The target was Ping_3043, a UPF0235 family protein from Psychromonas ingrahamii. Its site combined a strand near the N-terminus with loops and a helical stretch near the C-terminus of the chain shown.

Target sequence: MAVDNLQYEGEDLLLRLVLQPKSSRDQFIGLLGDELKIAITAPPVDGKANAHLIKFLSKQFKVAKGAIIIEKGLLSRHKRVRVCAPKKMPEFFNSLNE

The binder was a nanobody of 122 residues, starting from this sequence: DVQLVESGGGLVQPGGSLRLSCAASGFTSDNYPMGWFRQAPGKEREFIGAINVVSGLTWYAYSEKGRFTISRDNSKNTLYLQMNSLRPEDTAVYYCAANIQNSFRPSSYQYWGQGTLVTVSS

Modelled complex:
């Protein structure tokens, strides 16, 4: 089956995320349609989960935390996130269908 | 040596479809994304979308509105751009490109084909 796609605007990657908080480790889980599922260890209180997500994505894409912007879904597991000018494609995206 | 050769351009009526091909050779690593760009007369070259040739993941410029699809054949040496519902503003030279930095960024492409002209006109 065809692999679903991500969106890009200018030099910025646009992500639709679904979070699984209170997990045993931080990791990309999978891409289902256009939603990227991410496990994070933070508890499900929104402020901690959001801060942890920003830190995780900052490390994965090798950008400053300020380059990770939650544009929609601040209080939801389903978020729209902009990664400004990502410098690195995380290894997960090279092995997505394995 | 990386070589990219586009084909499949031509004249097509508005509302029509066209499939472009990019024959790629000379890759020694599987980590190089490949992308499609176009340049209309008098305009800057614009990013259409790209594929990670290892995983098959695609990403598209937000503005393309879902009319274009990037795919790869079983040989893994040929990329396609399927263009549907074509409009006169899609008239451009279409380029295949490869990105040696293994990133999402459209500004990271270093290898380019010669281009294939697509004209959308009645």
């Amino acid at each position: 089956m065809a692999v679903d796609n991500l969106q890009y605007e200018g030099e910025d990657l646009l992500l639709r995320l679904v979070l699984q908080p209170k997990s045993s480790r931080d990791q990309f889980i999978g891409l289902l349609g256009d939603e990227l599922k991410i496990a994070i260890t933070a508890p499900p209180v929104d402020g901690k989960a959001n801060a942890h997500l920003i830190k995780f994505l900052s490390k994965q894409f090798k950008v400053a935390k300020g380059a990770i912007i939650i544009e929609k879904g601040l209080l939801s597991r389903h978020k729209r996130v902009r990664v400004c000018a990502p410098k690195k494609m995380p290894e997960f995206f090279n092995s997505l269908n394995e | 040596d990386v070589q990219l050769v586009e084909s499949g351009g031509g004249l097509v009526q508005p509302g029509g479809s066209l499939r472009l091909s990019c024959a790629a050779s000379g890759f020694t690593s599987d980590n190089y994304p490949m992308g499609w760009f176009r340049q209309a007369p008098g305009k800057e070259r614009e990013f259409i979308g790209a594929i990670n040739v290892v995983s098959g993941l695609t990403w598209y410029a937000y503005s393309e509105k879902g009319r274009f699809t990037i795919s790869r054949d079983n040989s893994k040496n040929t990329l396609y751009l399927q263009m549907n519902s074509l409009r006169p503003e899609d008239t451009a030279v279409y380029y295949c490109a490869a990105n040696i930095q293994n990133s999402f960024r459209p500004s990271s492409y270093q290898y380019w084909g010669q281009g294939t002209l697509v004209t959308v006109s009645s």

All structures and binding changes here were computed, and none was measured. Residues are numbered sequentially along each chain, without an antibody scheme.

In the starting model, binder Thr58, Tyr60 and Tyr62 paired their backbones with the target strand at Leu6 and Tyr8. Binder Leu57, Trp59 and Phe104 covered a hydrophobic patch that included target Leu6, Tyr8, Met89 and Phe93. CDR2 also made hydrogen bonds around target Asn94, while CDR3 reached target Glu11. Each candidate was built on the best design so far, which I call the template.

The first candidate combined p.Val54Arg in CDR2 with p.Asn102Leu in CDR3. Both old residues grazed target Asn94, and Asn102 also brushed target Met89. Judged against the template, its predicted hold on the target was far looser. No reliable pose emerged, and the faint original contacts did not explain so large a loss.

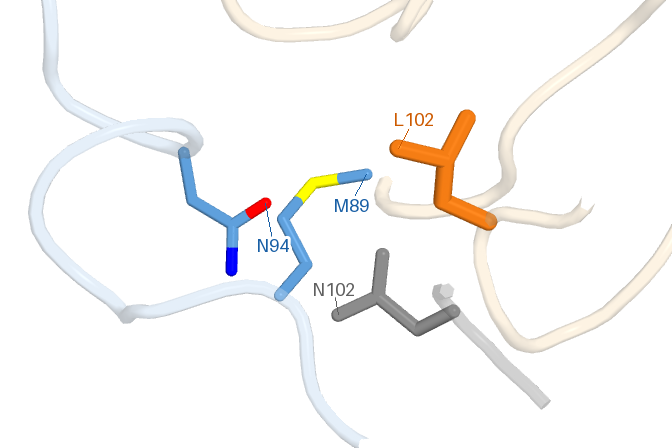
The p.Asn102Leu mutation is overlaid on the template's pose, with the old side chain gray, the new one orange, and target Met89 and Asn94 blue. Each close-up shows one of several predicted models, with close polar atoms joined by dashes; the text goes by what most predictions agree on, which may be fewer bonds.

Next came p.Asn52Phe and p.Thr58Ala, both in CDR2. Asn52 had hydrogen-bonded to target Asn94, and Thr58 had paired with the backbone of target Leu6. This candidate was predicted to bind far worse, and it could not be placed with confidence. Alanine can still make backbone bonds but favors a strand less than threonine, while phenylalanine replaces a small polar group with a bulky ring. Either could have been responsible.

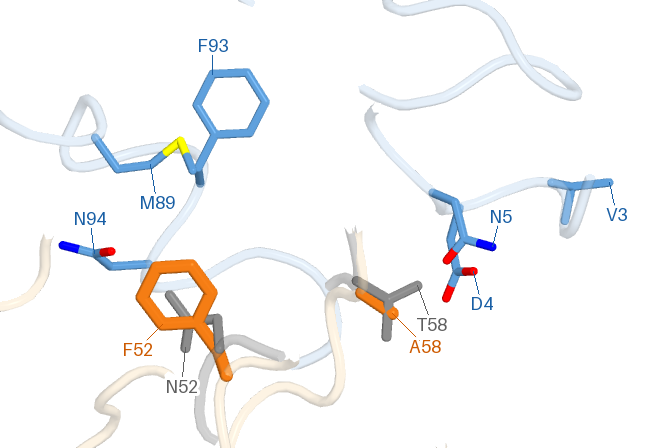
The p.Thr58Ala and p.Asn52Phe mutations are shown with target Val3, Asp4, Asn5, Met89, Phe93 and Asn94.

Another candidate paired p.Val54Arg with p.Trp59Phe in CDR2. Val54 had only skimmed target Asn94, whereas Trp59 had rested on target Leu6, Tyr8 and Met89. For this binder, the pair helped predicted binding, and it became the template. Arg54 formed a salt bridge with target Glu98, and Phe59 kept the old ring's partners while adding target Leu13. In CDR3, Asn102 gained hydrogen bonds to target Met89 and Asn94, although Phe104 lost target Leu13, Phe61 and Phe93. The new charge pair and the smaller ring were both plausible contributors, and arginine at binder position 54 was evidently acceptable in this company.

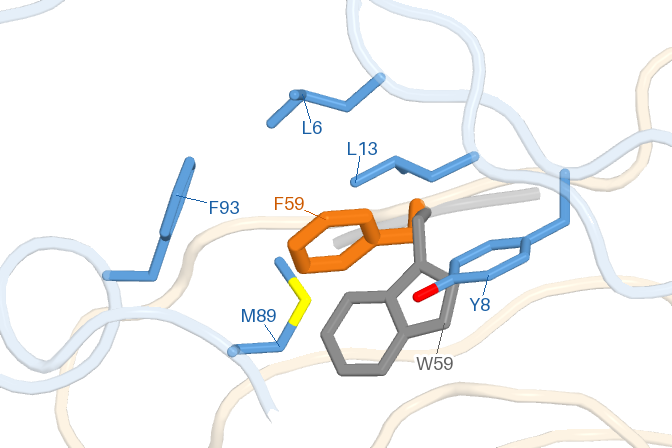
The p.Trp59Phe mutation is shown with target Leu6, Tyr8, Leu13, Met89 and Phe93.

On that template, p.Pro106Tyr replaced a CDR3 proline that lay against target Tyr8, Gly10 and Glu11. The modelled hold was much looser than the template's, with no dependable pose to inspect. Proline is compact and restricts the backbone, so tyrosine may have both crowded the target and changed the shape of the loop.

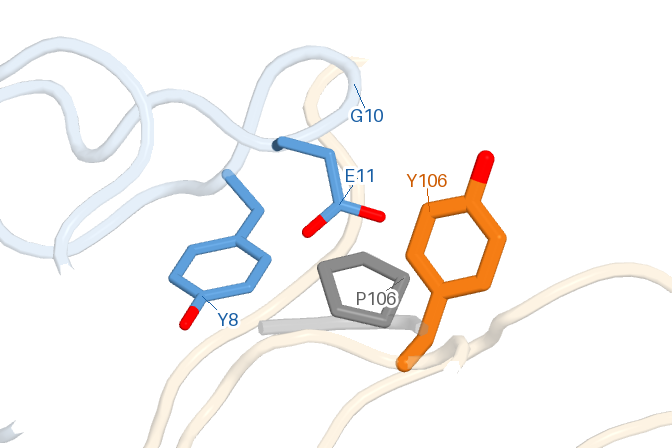
The p.Pro106Tyr mutation is shown with target Tyr8, Gly10 and Glu11.

The mutations p.Arg54Glu and p.Phe59Leu altered the binder's salt bridge partner for target Glu98 and its ring on target Leu6, Tyr8, Leu13 and Met89. The candidate was expected to bind far worse, and its placement was uncertain. Glutamate would have put a negative charge near an acidic target residue, and leucine offered no flat aromatic face, but their effects could not be separated.

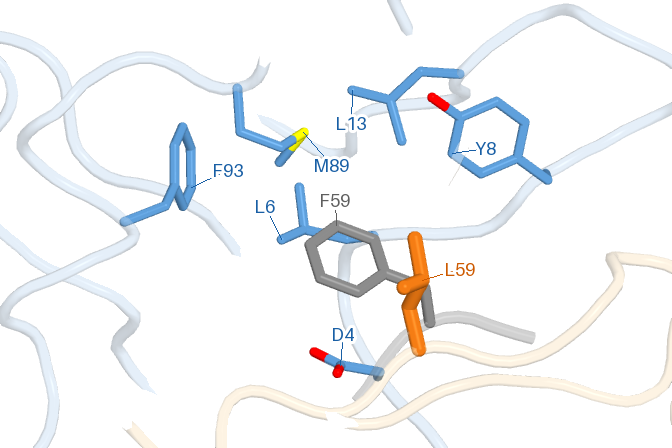
The p.Phe59Leu mutation is shown with target Asp4, Leu6, Tyr8, Leu13, Met89 and Phe93.

The reversion p.Phe59Trp came with p.Ser103Ile in CDR3. Phe59 had occupied the hydrophobic patch, and Ser103 had lightly touched target Pro86 and Lys87. Together they severely hindered computed binding, leaving no trustworthy pose. The starting design had accommodated tryptophan here, so its size alone was an incomplete explanation. The isoleucine, or the combination, may have mattered.

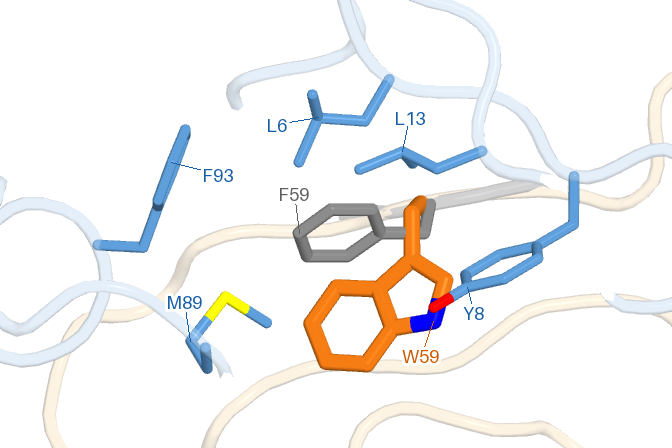
The p.Phe59Trp mutation is shown with target Leu6, Tyr8, Leu13, Met89 and Phe93.

Three CDR2 mutations followed together: p.Arg54Tyr, p.Leu57Thr and p.Phe59Ile. Arg54 had paired with target Glu98, Leu57 had contacted target Leu6, Phe93 and Leu96, and Phe59 had covered the adjoining surface around target Tyr8. Compared with the template, the predicted hold was far weaker, and no clear binding geometry remained. Losing a positive charge while shrinking two hydrophobic side chains probably removed too much of what matched the site.

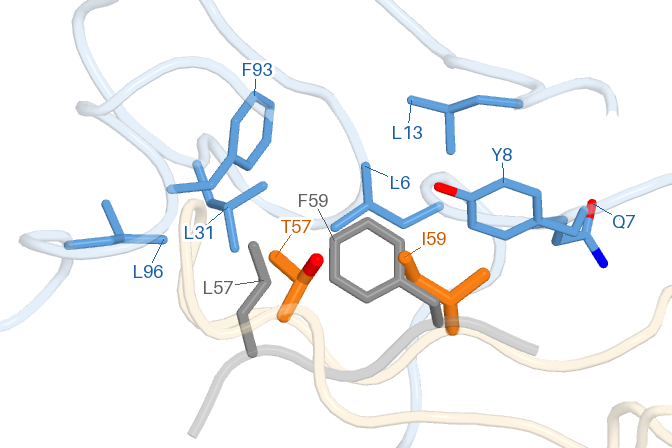
The p.Phe59Ile and p.Leu57Thr mutations are overlaid on the template's pose near target Leu6, Tyr8, Leu13, Phe93 and Leu96.

In CDR1, p.Asn31Ser shortened a side chain that had hydrogen-bonded to target Asn94. This candidate was predicted to bind better and became the template. Ser31 hardly reached target Asn94, and binder Asn102 also lost its hydrogen bond to that residue. However, binder Arg54 now lay against target Asn94 and bonded to its backbone. The smaller serine may have let the arginine settle closer, which would make the benefit an indirect one.

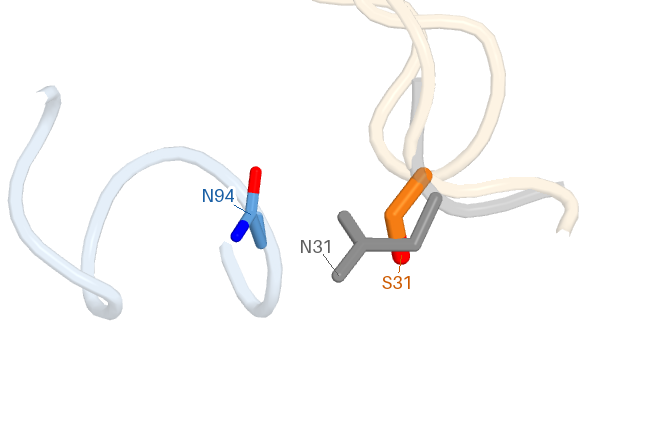
The p.Asn31Ser mutation is shown with target Asn94.

The next candidate carried p.Ile51Leu, p.Phe59Leu and p.Asn102Glu. In CDR2, Ile51 had no persistent target contact and Phe59 sat on the hydrophobic patch, while Asn102 in CDR3 bonded to the backbone of target Met89. The set greatly hindered predicted binding. Leu51 still made no lasting contact, Leu59 kept target Leu6 and Tyr8 but lost Leu13 and Met89, and Glu102 merely brushed target Met89 and Asn94. Binder Tyr62 gained a hydrogen bond to target Arg80, but binder Asn52 lost its bonds to target Phe93 and Asn94, and binder Arg54 lost a salt bridge to target Glu91. The damage thus seemed to be spread over both loops.

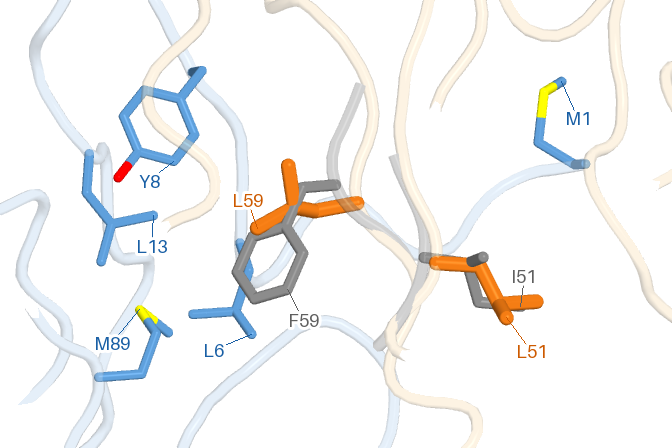
The p.Phe59Leu and p.Ile51Leu mutations are shown with target Met1, Leu6, Tyr8, Leu13 and Met89.

Then p.Asn52Val in CDR2 was combined with p.Phe104Trp and p.Ser107Gly in CDR3. Asn52 had bonded to target Asn94 and the Phe93 backbone, Phe104 had touched target Tyr8 and Met89, and Ser107 had bonded to target Glu11 through both backbone and side chain. Judged against the template, the modelled hold was firmer, and all three were carried forward. Val52 rested on target Asn94, Trp104 spanned target Met89, Phe93 and Asn94, and Gly107 kept the backbone bond. Binder Ser31 and Ser103 gained packing on target Asn94 and Lys87, respectively, while binder Phe59 lost target Leu13 and Met89, and binder Arg54 lost its bond to the target backbone. Broader packing against the helix may have outweighed these losses, though no single mutation could be credited.

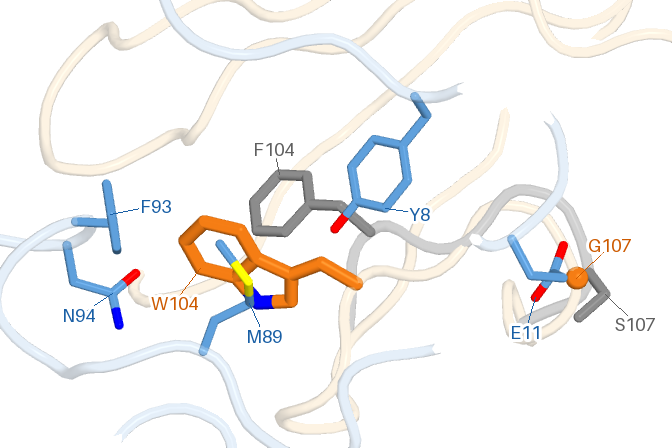
The p.Phe104Trp and p.Ser107Gly mutations are shown with target Tyr8, Glu11, Met89, Phe93 and Asn94.

The mutation p.Ser55Ile changed a CDR2 serine that nestled against target Asn94 and Leu96, bonded to the backbone of target Phe93, and used its own backbone to bond to target Asn97. The candidate was computed to bind far worse and had no convincing pose. Isoleucine lacks the hydroxyl and adds branched bulk, which suggested that this spot called for a small hydrogen-bonding residue.

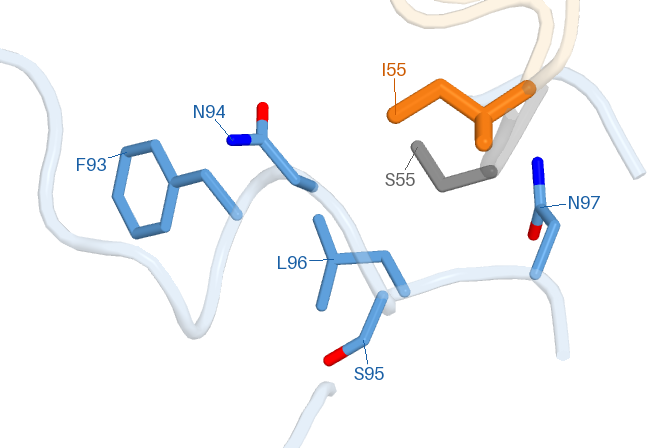
The p.Ser55Ile mutation is shown with target Phe93, Asn94, Ser95, Leu96 and Asn97.

Another candidate joined p.Ser31Tyr, p.Ser55Leu and p.Phe59Asn. Both serines had touched target Asn94, with Ser55 also bonding to the target backbone, and Phe59 had lain on target Leu6 and Tyr8. For this binder, the combination strongly hindered predicted binding, and its contacts could not be assigned reliably. Leucine may have repeated the problem of isoleucine at binder position 55, although a bulky tyrosine and a polar asparagine facing the hydrophobic patch were also suspects.

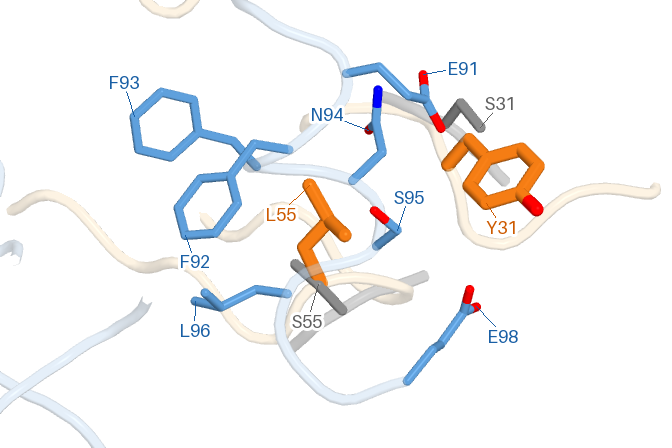
The p.Ser55Leu and p.Ser31Tyr mutations are overlaid on the template's pose near target Glu91, Phe93, Asn94, Leu96 and Glu98.

The CDR3 mutation p.Ser103Ile then appeared alone, at a serine that now contacted target Lys87. Its predicted hold was looser than the template's. Ile103 still touched that lysine, and binder Phe59 and Asn102 even gained interactions with target Met89, so the contacts did not explain the decline.

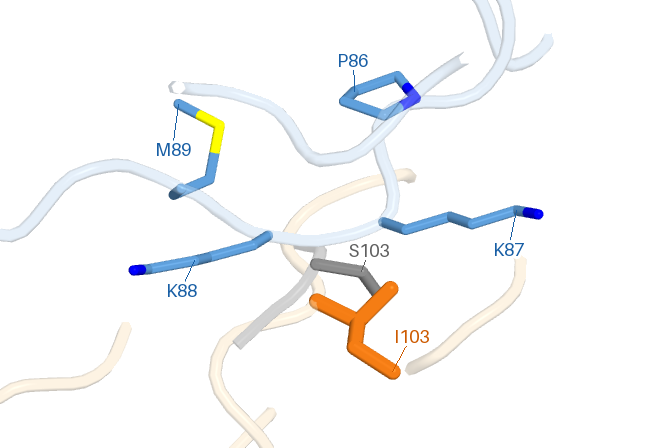
The p.Ser103Ile mutation is shown with target Pro86, Lys87, Lys88 and Met89.

Next, p.Tyr32Arg in CDR1 accompanied p.Arg54Lys in CDR2. Tyr32 had just grazed target Asn94, whereas Arg54 had leaned on it and formed salt bridges with target Glu91 and Glu98. This candidate was expected to bind worse. Arg32 found no stable partner, Lys54 only skimmed target Glu98, and binder Ser55 lost its packing on target Asn94. Positive charge alone seemed insufficient, perhaps because lysine lacks the reach and broad hydrogen-bonding group of arginine, though the CDR1 mutation may have contributed.

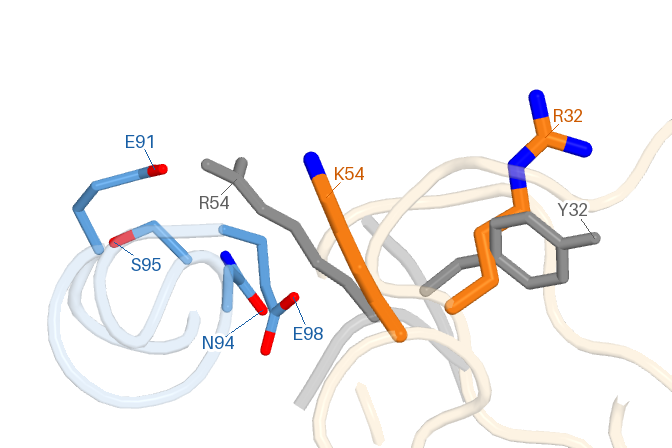
The p.Arg54Lys and p.Tyr32Arg mutations are shown with target Glu91, Asn94, Ser95 and Glu98.

Within CDR3, p.Trp104Phe was paired with p.Pro106Leu. Trp104 had covered target Met89, Phe93 and Asn94, and Pro106 had sat against target Tyr8 and Glu11. The pair sharply hindered modelled binding and gave no credible pose. Earlier templates had tolerated Phe104, and replacing the proline had been costly before, so the proline's loss was the likelier cause.

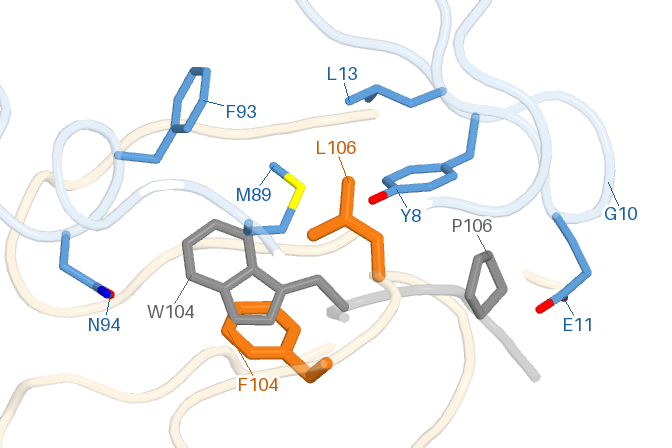
The p.Trp104Phe and p.Pro106Leu mutations are overlaid on the template's pose near target Tyr8, Glu11, Met89, Phe93 and Asn94.

A further candidate carried p.Arg54Met, p.Ser55Tyr and p.Gly107Tyr. Arg54 had bridged target Glu91 and Glu98, Ser55 had bonded to target Phe93 and Asn97, and the Gly107 backbone had bonded to target Glu11. Against the template, the predicted hold was far looser, and the pose was unresolved. Methionine could not form the salt bridges, and tyrosines in place of two small residues probably crowded the interface.

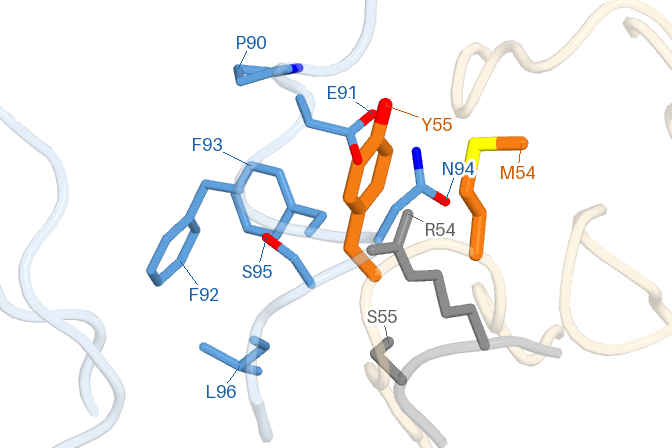
The p.Ser55Tyr and p.Arg54Met mutations are overlaid on the template's pose beside target Pro90 through Leu96.

The best design overall carried p.Asn31Ser, p.Asn52Val, p.Val54Arg, p.Trp59Phe, p.Phe104Trp and p.Ser107Gly. It was predicted to bind far better than the starting nanobody, and its interface was modelled with confidence.

Its sequence was: DVQLVESGGGLVQPGGSLRLSCAASGFTSDSYPMGWFRQAPGKEREFIGAIVVRSGLTFYAYSEKGRFTISRDNSKNTLYLQMNSLRPEDTAVYYCAANIQNSWRPGSYQYWGQGTLVTVSS

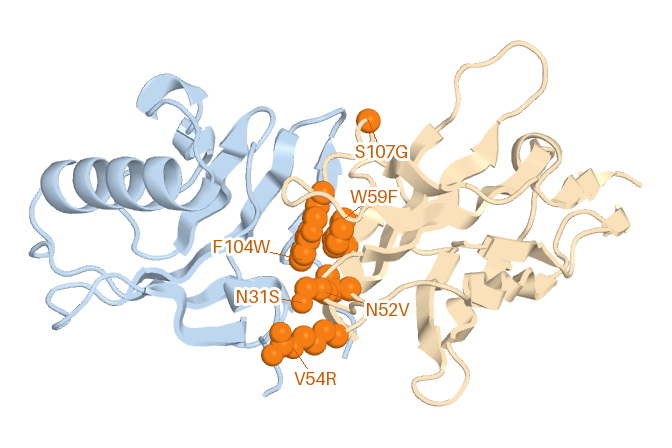
The whole final complex is shown with the target pale blue, the binder pale orange, and side chains that differ from the start as orange spheres.

Taken together, the predictions favored a binder that paired with the backbone of target Tyr8 through framework Tyr60 and Tyr62 and covered the neighboring hydrophobic surface. That cover came from binder Leu57 on target Leu6 and Phe93, an aromatic Phe59 on target Leu6 and Tyr8, and a large Trp104 on target Met89 and Phe93. Around the helix, they favored arginine at binder position 54 for target Glu91 and Glu98, serine at 55 for the target backbone, and compact residues at 31 and 52 beside target Asn94. In CDR3, the preferred arrangement kept Asn102 on the backbone of target Met89, Ser103 beside target Lys87, and Arg105, Pro106 and Gly107 around target Glu11, with the arginine supplying a salt bridge.

The clearest things to avoid, each predicted to be harmful on its own, were isoleucine at binder positions 55 or 103 and tyrosine in place of Pro106. The predictions also disfavored replacing binder Arg54 or putting a nonaromatic residue at position 59, although that evidence came only from combined mutations.